Researcher: The target is a bacterial STAS domain-containing protein: MDVGNARENKQETTQMPPTESRIRVKRVDSVTQVEFLDRNILDEANIQVIGQEIEQLIQSEPNPRLLISFSGVEHLSSAALGTLIQVNNHVRNRNGQLRLANIDPQIYEVFVITRLNKLFSIHGTADEALKSFTK

The starting binder is: SNMSKKELIKSYARQMAKATKGNEEYAEEYFKIFLEALPYAKEAIKAYRAMGANDFADLFKKILEDEDEDEDEDEDEDD

Folding the sequences together gives this model.
Amino acid sequence: MDVGNARENKQETTQMPPTESRIRVKRVDSVTQVEFLDRNILDEANIQVIGQEIEQLIQSEPNPRLLISFSGVEHLSSAALGTLIQVNNHVRNRNGQLRLANIDPQIYEVFVITRLNKLFSIHGTADEALKSFTK
Amino acid sequence: SNMSKKELIKSYARQMAKATKGNEEYAEEYFKIFLEALPYAKEAIKAYRAMGANDFADLFKKILEDEDEDEDEDEDEDD
Repeated sequence: MDVGNARENKQETTQMPPTESRIRVKRVDSVTQVEFLDRNILDEANIQVIGQEIEQLIQSEPNPRLLISFSGVEHLSSAALGTLIQVNNHVRNRNGQLRLANIDPQIYEVFVITRLNKLFSIHGTADEALKSFTK
Repeated sequence: SNMSKKELIKSYARQMAKATKGNEEYAEEYFKIFLEALPYAKEAIKAYRAMGANDFADLFKKILEDEDEDEDEDEDEDD
């Protein structure tokens, strides 16, 4: 990182996230994989910034392939859930694919009860999700 | 119901968009799923609260109360 020696420099291929970012972004083949760095990252105060960062990733290429890993995430506030729904729609509007992975089993049970599991393509692990992207 | 499924979808999508501070476009997709959850509204309310999604829980609760209120025509608790 030429602007402050951030840890993102050590993982950079062609793209650098913002220096204050609370997400890790990496490319795996044609998939942009997002991970959260802190279990409290999806608090309402942070979700607006995270939503903007993810939206920039969606808009950075045609037909985005986006994987969001929820490792360490213990709750989803209404704001976070709304942002996730918006992300899903924007990916679909660009003819892309969204996959969710590593959702806490208690949160996943909520997705099933509320039928949100029918809205999203949900996978147990990031590796399983990566294999599910279609050409 | 007398309201067409399309009209019902649009009405609740508008309410969902307000609750999520989103737009109506993406809310319609969620609302199709929301309709599938409607027979389980009481469970869904509890689940959203357990997850921390209280605005969604309140929306479900309001919609469940509106369905009951339509049968009784009693809305005094809203004001």

All structures and binding outcomes here are predictions from modelled target–binder complexes, not measurements.

Evaluate Tyr26→Met in the binder: better binder, worse binder, or equivalent?

Modeller: A worse binder, by prediction. Tyr26, in the binder's second helix, rests against the target's Gln86 and Asn89. With methionine there is no reliable bound arrangement, so what replaces those contacts is unknown.

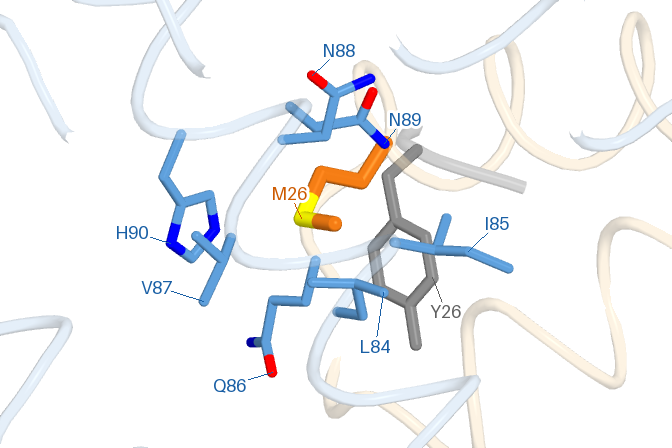
Tyr26→Met overlaid on the baseline pose, with the old side chain gray, the new one orange, and target residues including Gln86 and Asn89 blue. Dashes in these pictures mark polar contacts in a single prediction; only those that persist from model to model count as bonds in the text.

Researcher: What's the verdict on Thr20→Phe?

Modeller: Unfavourable, with weaker predicted binding. Thr20, in the first helix, only grazes the target's Gly82. The much larger ring may be hard to accommodate in this design, but the mutant's placement is too uncertain to tell.

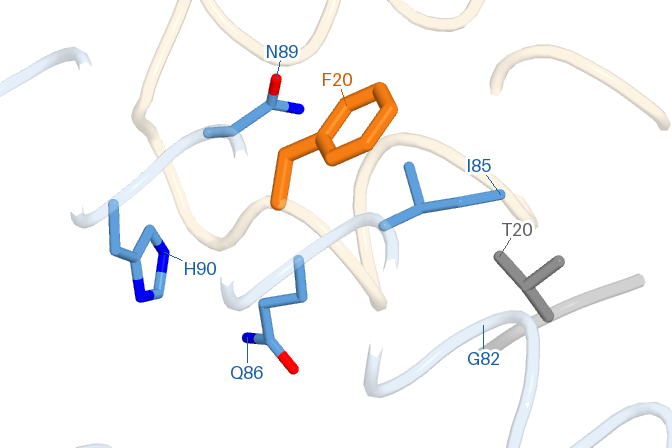
Thr20→Phe overlaid near target Gly82, Ile85 and Gln86.

Researcher: Does Glu36→Asp + Tyr48→Asn + Ala53→Ser strengthen binding?

Modeller: No, predicted binding gets weaker. In the baseline, Glu36 forms a salt bridge with target Lys118, Tyr48 lies against target Leu81 and Thr114, and Ala53's backbone hydrogen-bonds to target Ser78. Shortening the acid or removing the ring could each hurt, but the mutant has no dependable pose and the effects can't be separated.

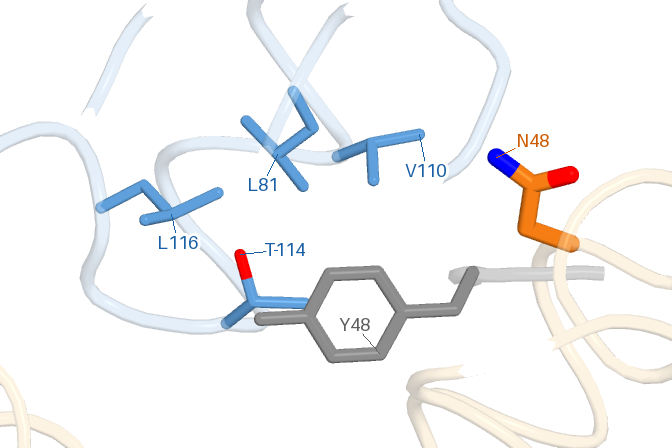
Tyr48→Asn overlaid near target Leu81 and Thr114.

Researcher: Evaluate Tyr26→Trp + Tyr48→Met: better, worse, or equivalent?

Modeller: Worse, as modelled. These tyrosines, in the second and third helices, meet different target patches, around Asn89 and Thr114 respectively. One ring grows and the other gives way to a flexible chain. Either might disturb the fit, and no clear docking emerges.

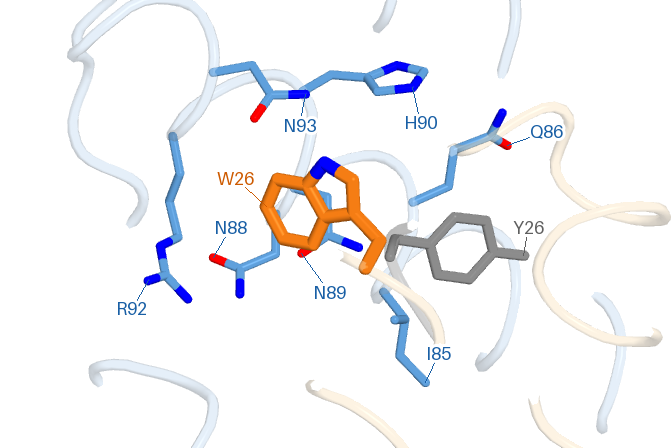
Tyr26→Trp overlaid near target Gln86 and Asn89.

Researcher: What's the verdict on Phe60→Tyr?

Modeller: Neutral. Predicted binding is about the same, so the baseline stays. Phe60, in the fourth helix, has no lasting target contact, and tyrosine just brushes target Thr114. Elsewhere, binder Tyr30 gains a hydrogen bond to target Asn89 while binder Tyr26 loses its packing with target Gln86, possibly an even trade.

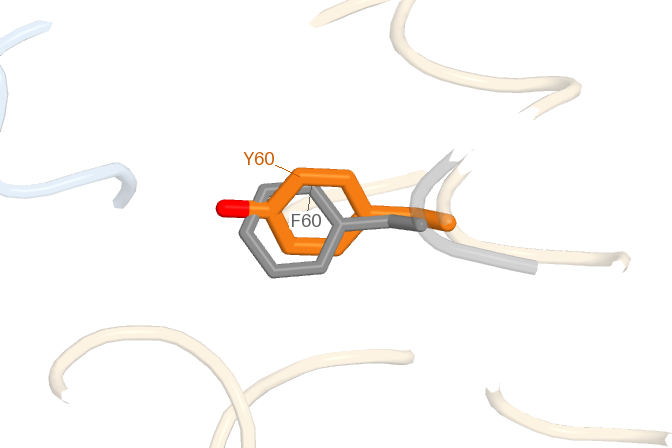
Phe60→Tyr, with no target residue close enough to draw.

Researcher: Does Tyr26→Met + Met51→Ala strengthen binding?

Modeller: No, binding is expected to weaken. Met51, in the third helix, nestles among the target's Leu76, Val110 and Phe111, and shares a backbone hydrogen bond with that leucine. Alanine would fill little of this hydrophobic patch. However, the mutant can't be placed reliably, and Tyr26→Met is already unfavourable alone.

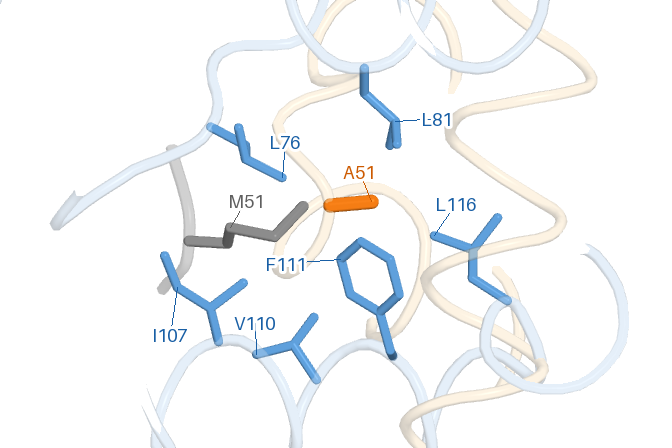
Met51→Ala overlaid near target Leu76, Val110 and Phe111.

Researcher: Evaluate Tyr26→Arg + Ile33→Trp + Ala53→Leu: better, worse, or equivalent?

Modeller: Worse in the prediction. Ile33, in the second helix, sits against target Arg115 and Leu119, and the loop residue Ala53 lies close to target Ser78. Enlarging both could crowd the interface, while arginine adds a charge. Without a trustworthy pose, that remains inference.

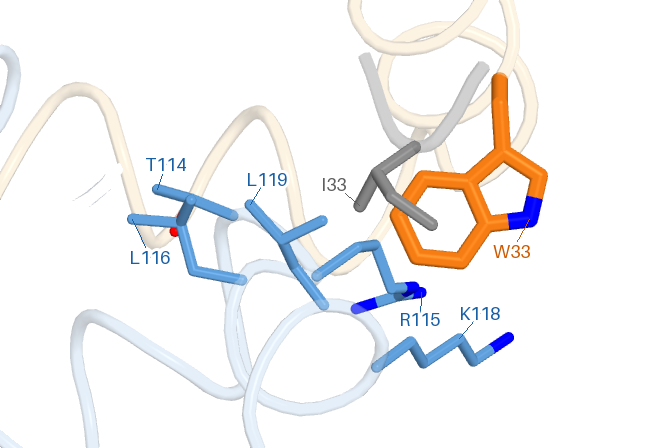
Ile33→Trp overlaid near target Arg115 and Leu119.

Researcher: What's the verdict on Glu25→Asn + Tyr26→Gln + Tyr48→Leu?

Modeller: Unfavourable, with weaker computed binding. Glu25 makes no consistent contact, whereas both tyrosines lean on the target. Losing their broad rings is a plausible cause, though the mutant's own contacts are unresolved.

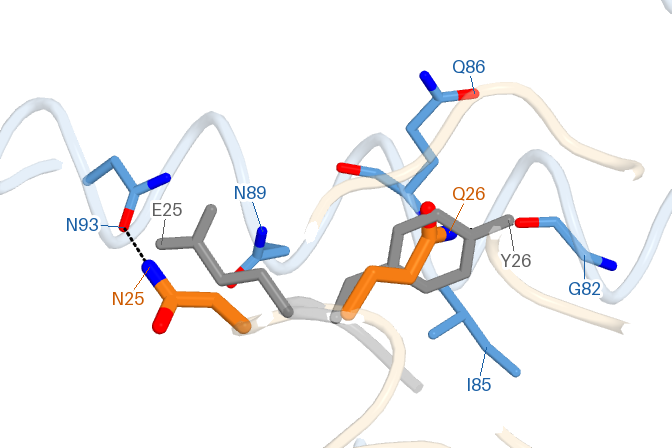
Glu25→Asn + Tyr26→Gln with target Gln86, Asn89 and Asn93.

Researcher: Does Ala27→Glu + Glu29→Asp + Gly52→Lys strengthen binding?

Modeller: No, modelled binding gets weaker. Ala27 has no regular target partner, but Glu29 forms a salt bridge with target Arg92, which the shorter aspartate may struggle to reach. Gly52 skims target Leu76, Ser77 and Ser78, in a loop that may need glycine's flexibility. The mutant's position is too doubtful to confirm either idea.

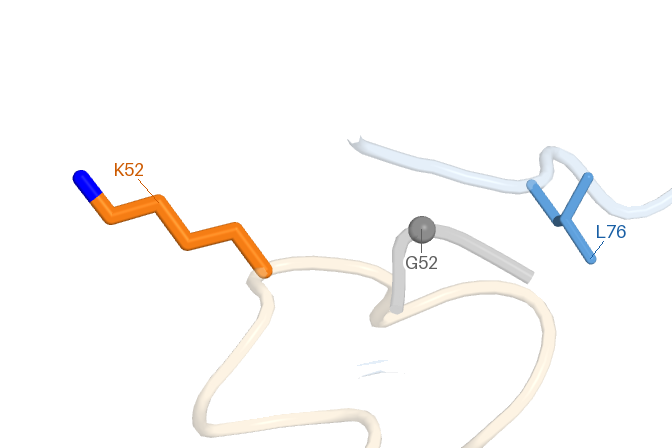
Gly52→Lys overlaid near target Leu76.

Researcher: Evaluate Glu25→Asn + Glu36→Trp: better, worse, or equivalent?

Modeller: A worse binder, as predicted. Both sit in the second helix, but only Glu36 engages the target steadily, pairing with its Lys118. Tryptophan cannot make that salt bridge, which may be why no convincing complex appears.

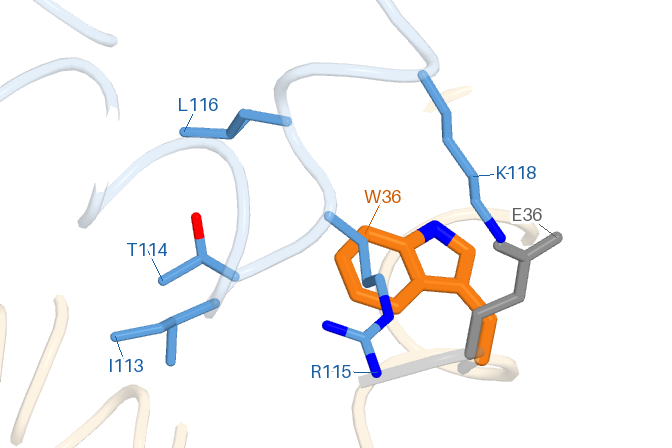
Glu36→Trp overlaid near target Arg115 and Lys118.

Researcher: What's the verdict on Lys21→Gly + Tyr26→Met?

Modeller: Favourable: predicted binding improves, and this mutant becomes the baseline. The loop residue Lys21 has no stable contact, whereas Gly21 hydrogen-bonds through its backbone to target Asn93. Met26 lies against target Asn89 and Arg92. Binder Thr20 now meets target Ile85 and Gln86 and makes a backbone hydrogen bond to Asn89, although binder Phe56 loses its own to target Ser78.

Since Tyr26→Met alone is unfavourable, glycine makes the difference here, perhaps by letting the loop bend closer to the target helix. Whether methionine adds anything is untested.

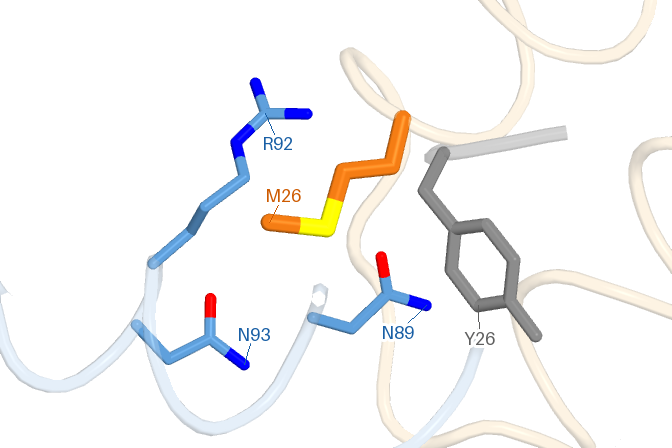
Tyr26→Met near target Asn89, Arg92 and Asn93, with the old binder overlaid on the new pose.

Researcher: Does Ile33→Arg strengthen binding?

Modeller: No, predicted binding gets far weaker. Isoleucine offers a compact hydrophobic surface to target Leu119 and Arg115. Arginine would bring positive charge beside an already positive residue, so repulsion and poorer packing are likely explanations, though no firm pose is found.

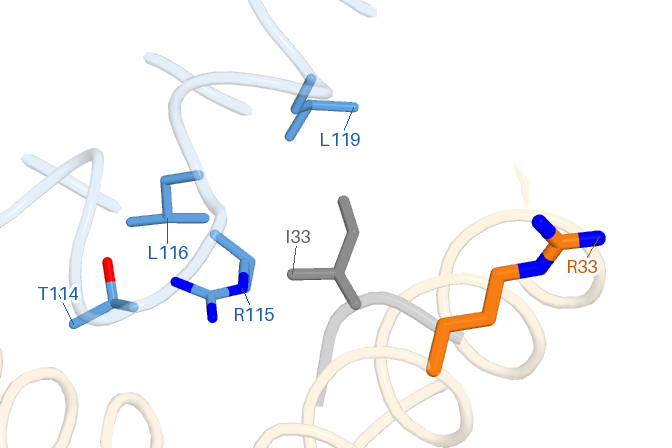
Ile33→Arg overlaid near target Arg115 and Leu119.

Researcher: Evaluate Ala37→Ile + Gly52→Arg + Ala53→Ser: better, worse, or equivalent?

Modeller: Far worse, by prediction. Ala37, in the second helix, tucks against target Thr114, while Gly52 and Ala53 run beside the target's Leu76 to Ser78 stretch. These small residues may leave little room for larger ones, but the mutant's docking is uncertain and no single substitution can be blamed.

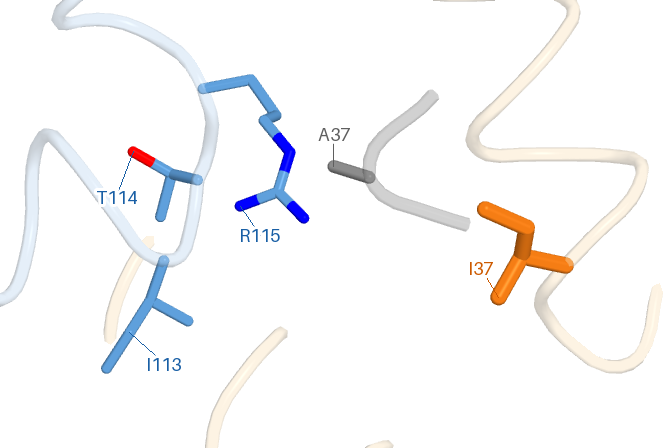
Ala37→Ile overlaid near target Ile113, Thr114 and Arg115.

Researcher: What's the verdict on Tyr30→Asn?

Modeller: Unfavourable, with far weaker modelled binding. From the second helix, Tyr30 presses against target Ile85 and Leu119 and hydrogen-bonds to Asn89. Asparagine is polar and probably too short to span that mixed surface, and the mutant has no well-defined placement.

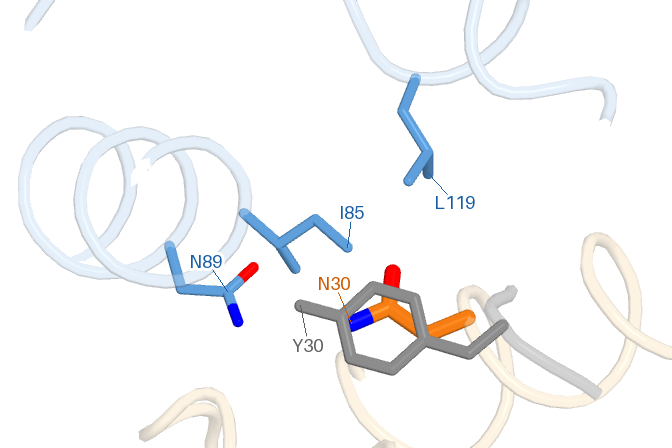
Tyr30→Asn with target Ile85, Asn89 and Leu119.

Researcher: Does Tyr48→Gln strengthen binding?

Modeller: No, computed binding gets weaker. Tyr48 covers target Leu81, Thr114 and Leu116, while glutamine keeps only Thr114. Binder Ile33 and Ala37 pick up target Lys118 and Arg115 respectively, but binder Phe56 loses its packing with target Ser78. The leucines seem to favour an aromatic partner over an amide.

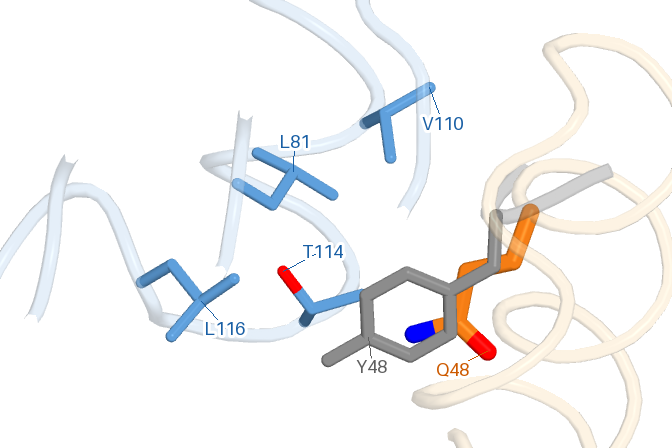
Tyr48→Gln with target Leu81, Thr114 and Leu116.

Researcher: Evaluate Met26→Trp: better, worse, or equivalent?

Modeller: Worse, as modelled. Methionine fits along target Asn89 and Arg92, whereas tryptophan only glances off Asn89. Packing is also lost between binder Thr20 and target Gln86, and between binder Ala47 and target Val110. The rigid ring may shift the whole binder.

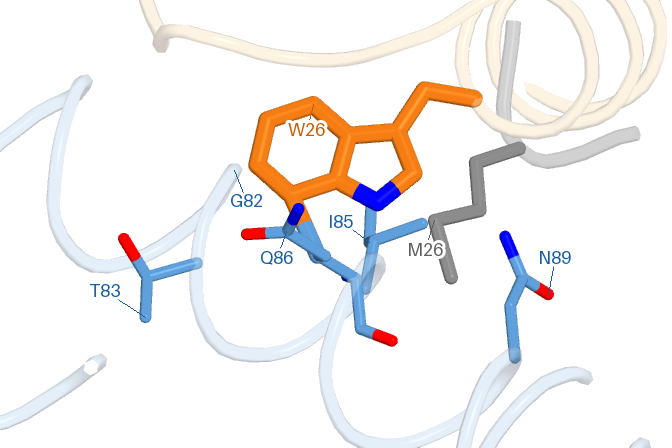
Met26→Trp near target Gln86 and Asn89, with the old binder overlaid on the new pose.

Researcher: What's the verdict on Thr20→Phe + Asp55→Glu + Asp66→Ala?

Modeller: Favourable: predicted binding improves greatly, and all three enter the baseline. Phe20 gives up threonine's side-chain hydrogen bond to target Asn89, but keeps the backbone one and covers target Gly82 as well as Ile85 and Gln86. Glu55 holds target Ser78 as aspartate does, and binder position 66 has no persistent contact either way.

A helical glycine leaves room for a ring, so Phe20 is a tempting explanation. Yet Thr20→Phe alone is unfavourable in the starting design. Any benefit may depend on Gly21 and Met26, or the gain may involve the two accompanying substitutions.

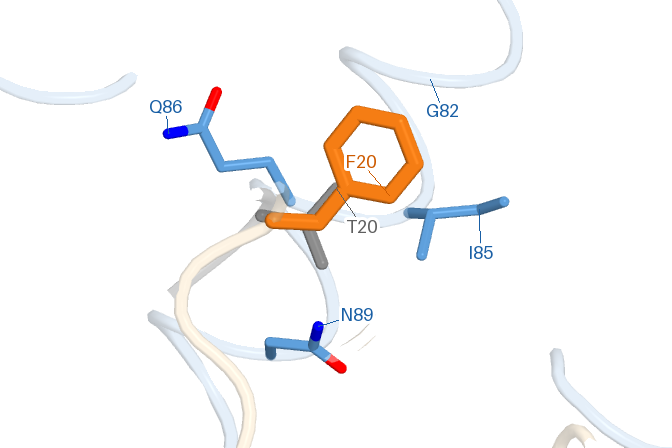
Thr20→Phe with target Gly82, Ile85, Gln86 and Asn89.

Researcher: Does Met51→Ile strengthen binding?

Modeller: No, predicted binding stays about the same, and methionine is kept. Isoleucine retains the backbone bond to target Leu76 and contact with Ile107 and Val110, but loses packing against Leu76 and Phe111. Binder Phe20 trades its contacts with target Gly82 and Gln86, and its backbone bond, for packing against Asn89. New contacts from binder Asn23 to target Asn93 and binder Glu29 to target Leu119 may compensate.

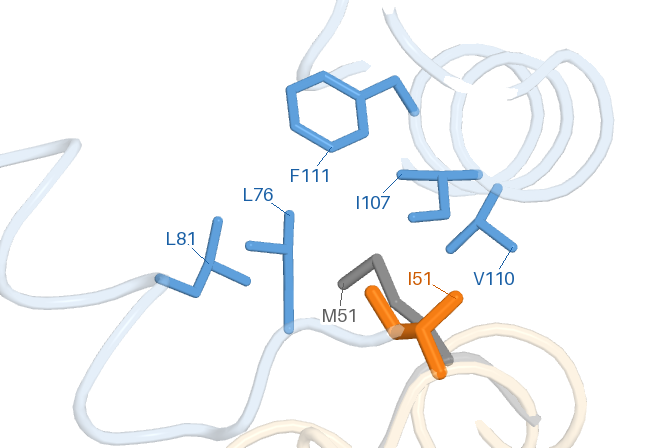
Met51→Ile with target Leu76, Ile107, Val110 and Phe111.

Researcher: Evaluate Ala50→Arg: better, worse, or equivalent?

Modeller: A better binder in the prediction, so it is carried forward. Ala50, in the third helix, makes no sustained contact, while arginine lightly reaches target His75, Glu109, Val110 and Ile113. Attraction to Glu109 might help, but no salt bridge appears, and such faint contacts don't fully explain the gain.

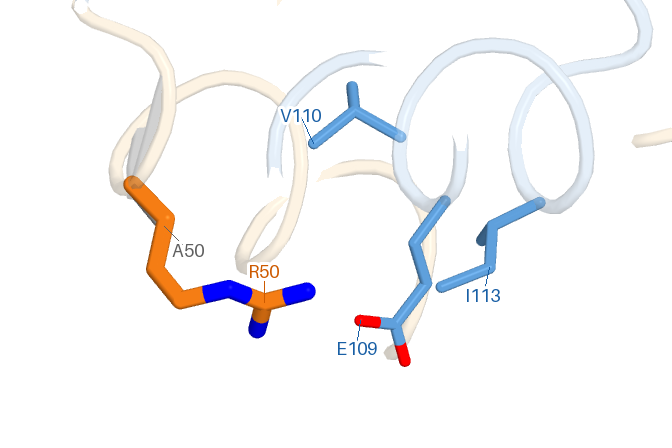
Ala50→Arg with target Glu109, Val110 and Ile113.

Researcher: Which design is best overall?

Modeller: The one carrying Thr20→Phe + Lys21→Gly + Tyr26→Met + Ala50→Arg + Asp55→Glu + Asp66→Ala. It is predicted to bind far better than the start, with a confidently modelled interface.

Its sequence is: SNMSKKELIKSYARQMAKAFGGNEEMAEEYFKIFLEALPYAKEAIKAYRRMGANEFADLFKKILEAEDEDEDEDEDEDD

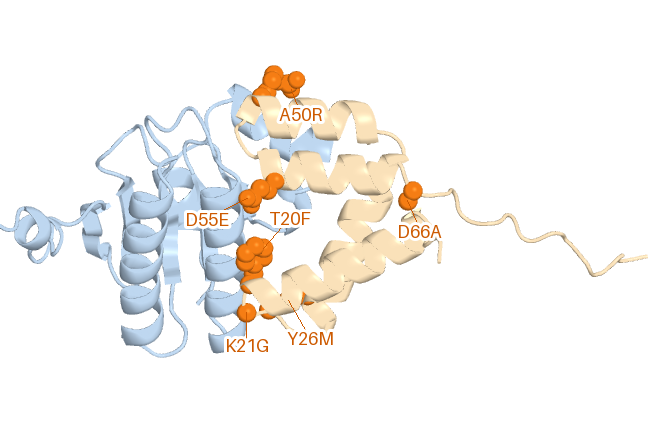
The final complex, with the target pale blue, the binder pale orange, and side chains that differ from the start as orange spheres.

Researcher: What does this target want from a binder?

Modeller: Along the target helix from Gly82 to Asn93, the predictions favour the binder's Phe20, Gly21 and Met26 in combination: a ring, a pliable loop and a flexible hydrophobic chain. Binder Tyr30 adds both aromatic packing and a hydrogen bond. Nearby, they favour a compact hydrophobe at binder position 33, flanked by glutamates at 29 and 36 that pair with the target's Arg92, Arg115 and Lys118.

The target's hydrophobic surface around Leu76, Val110 and Leu116 suits the binder's small Ala47, aromatic Tyr48, and methionine or isoleucine at 51, with arginine alongside at 50. The backbone of binder residues 53 to 56 holds target Ser78, while binder Phe56 covers target Leu81 and Ile85.

The predictions disfavour arginine at binder position 33, amides replacing the tyrosines at 30 and 48, and tryptophan at 26. Shortening the salt-bridging glutamates or enlarging Ala37, Gly52 or Ala53 also looks risky, though that evidence comes only from combined substitutions.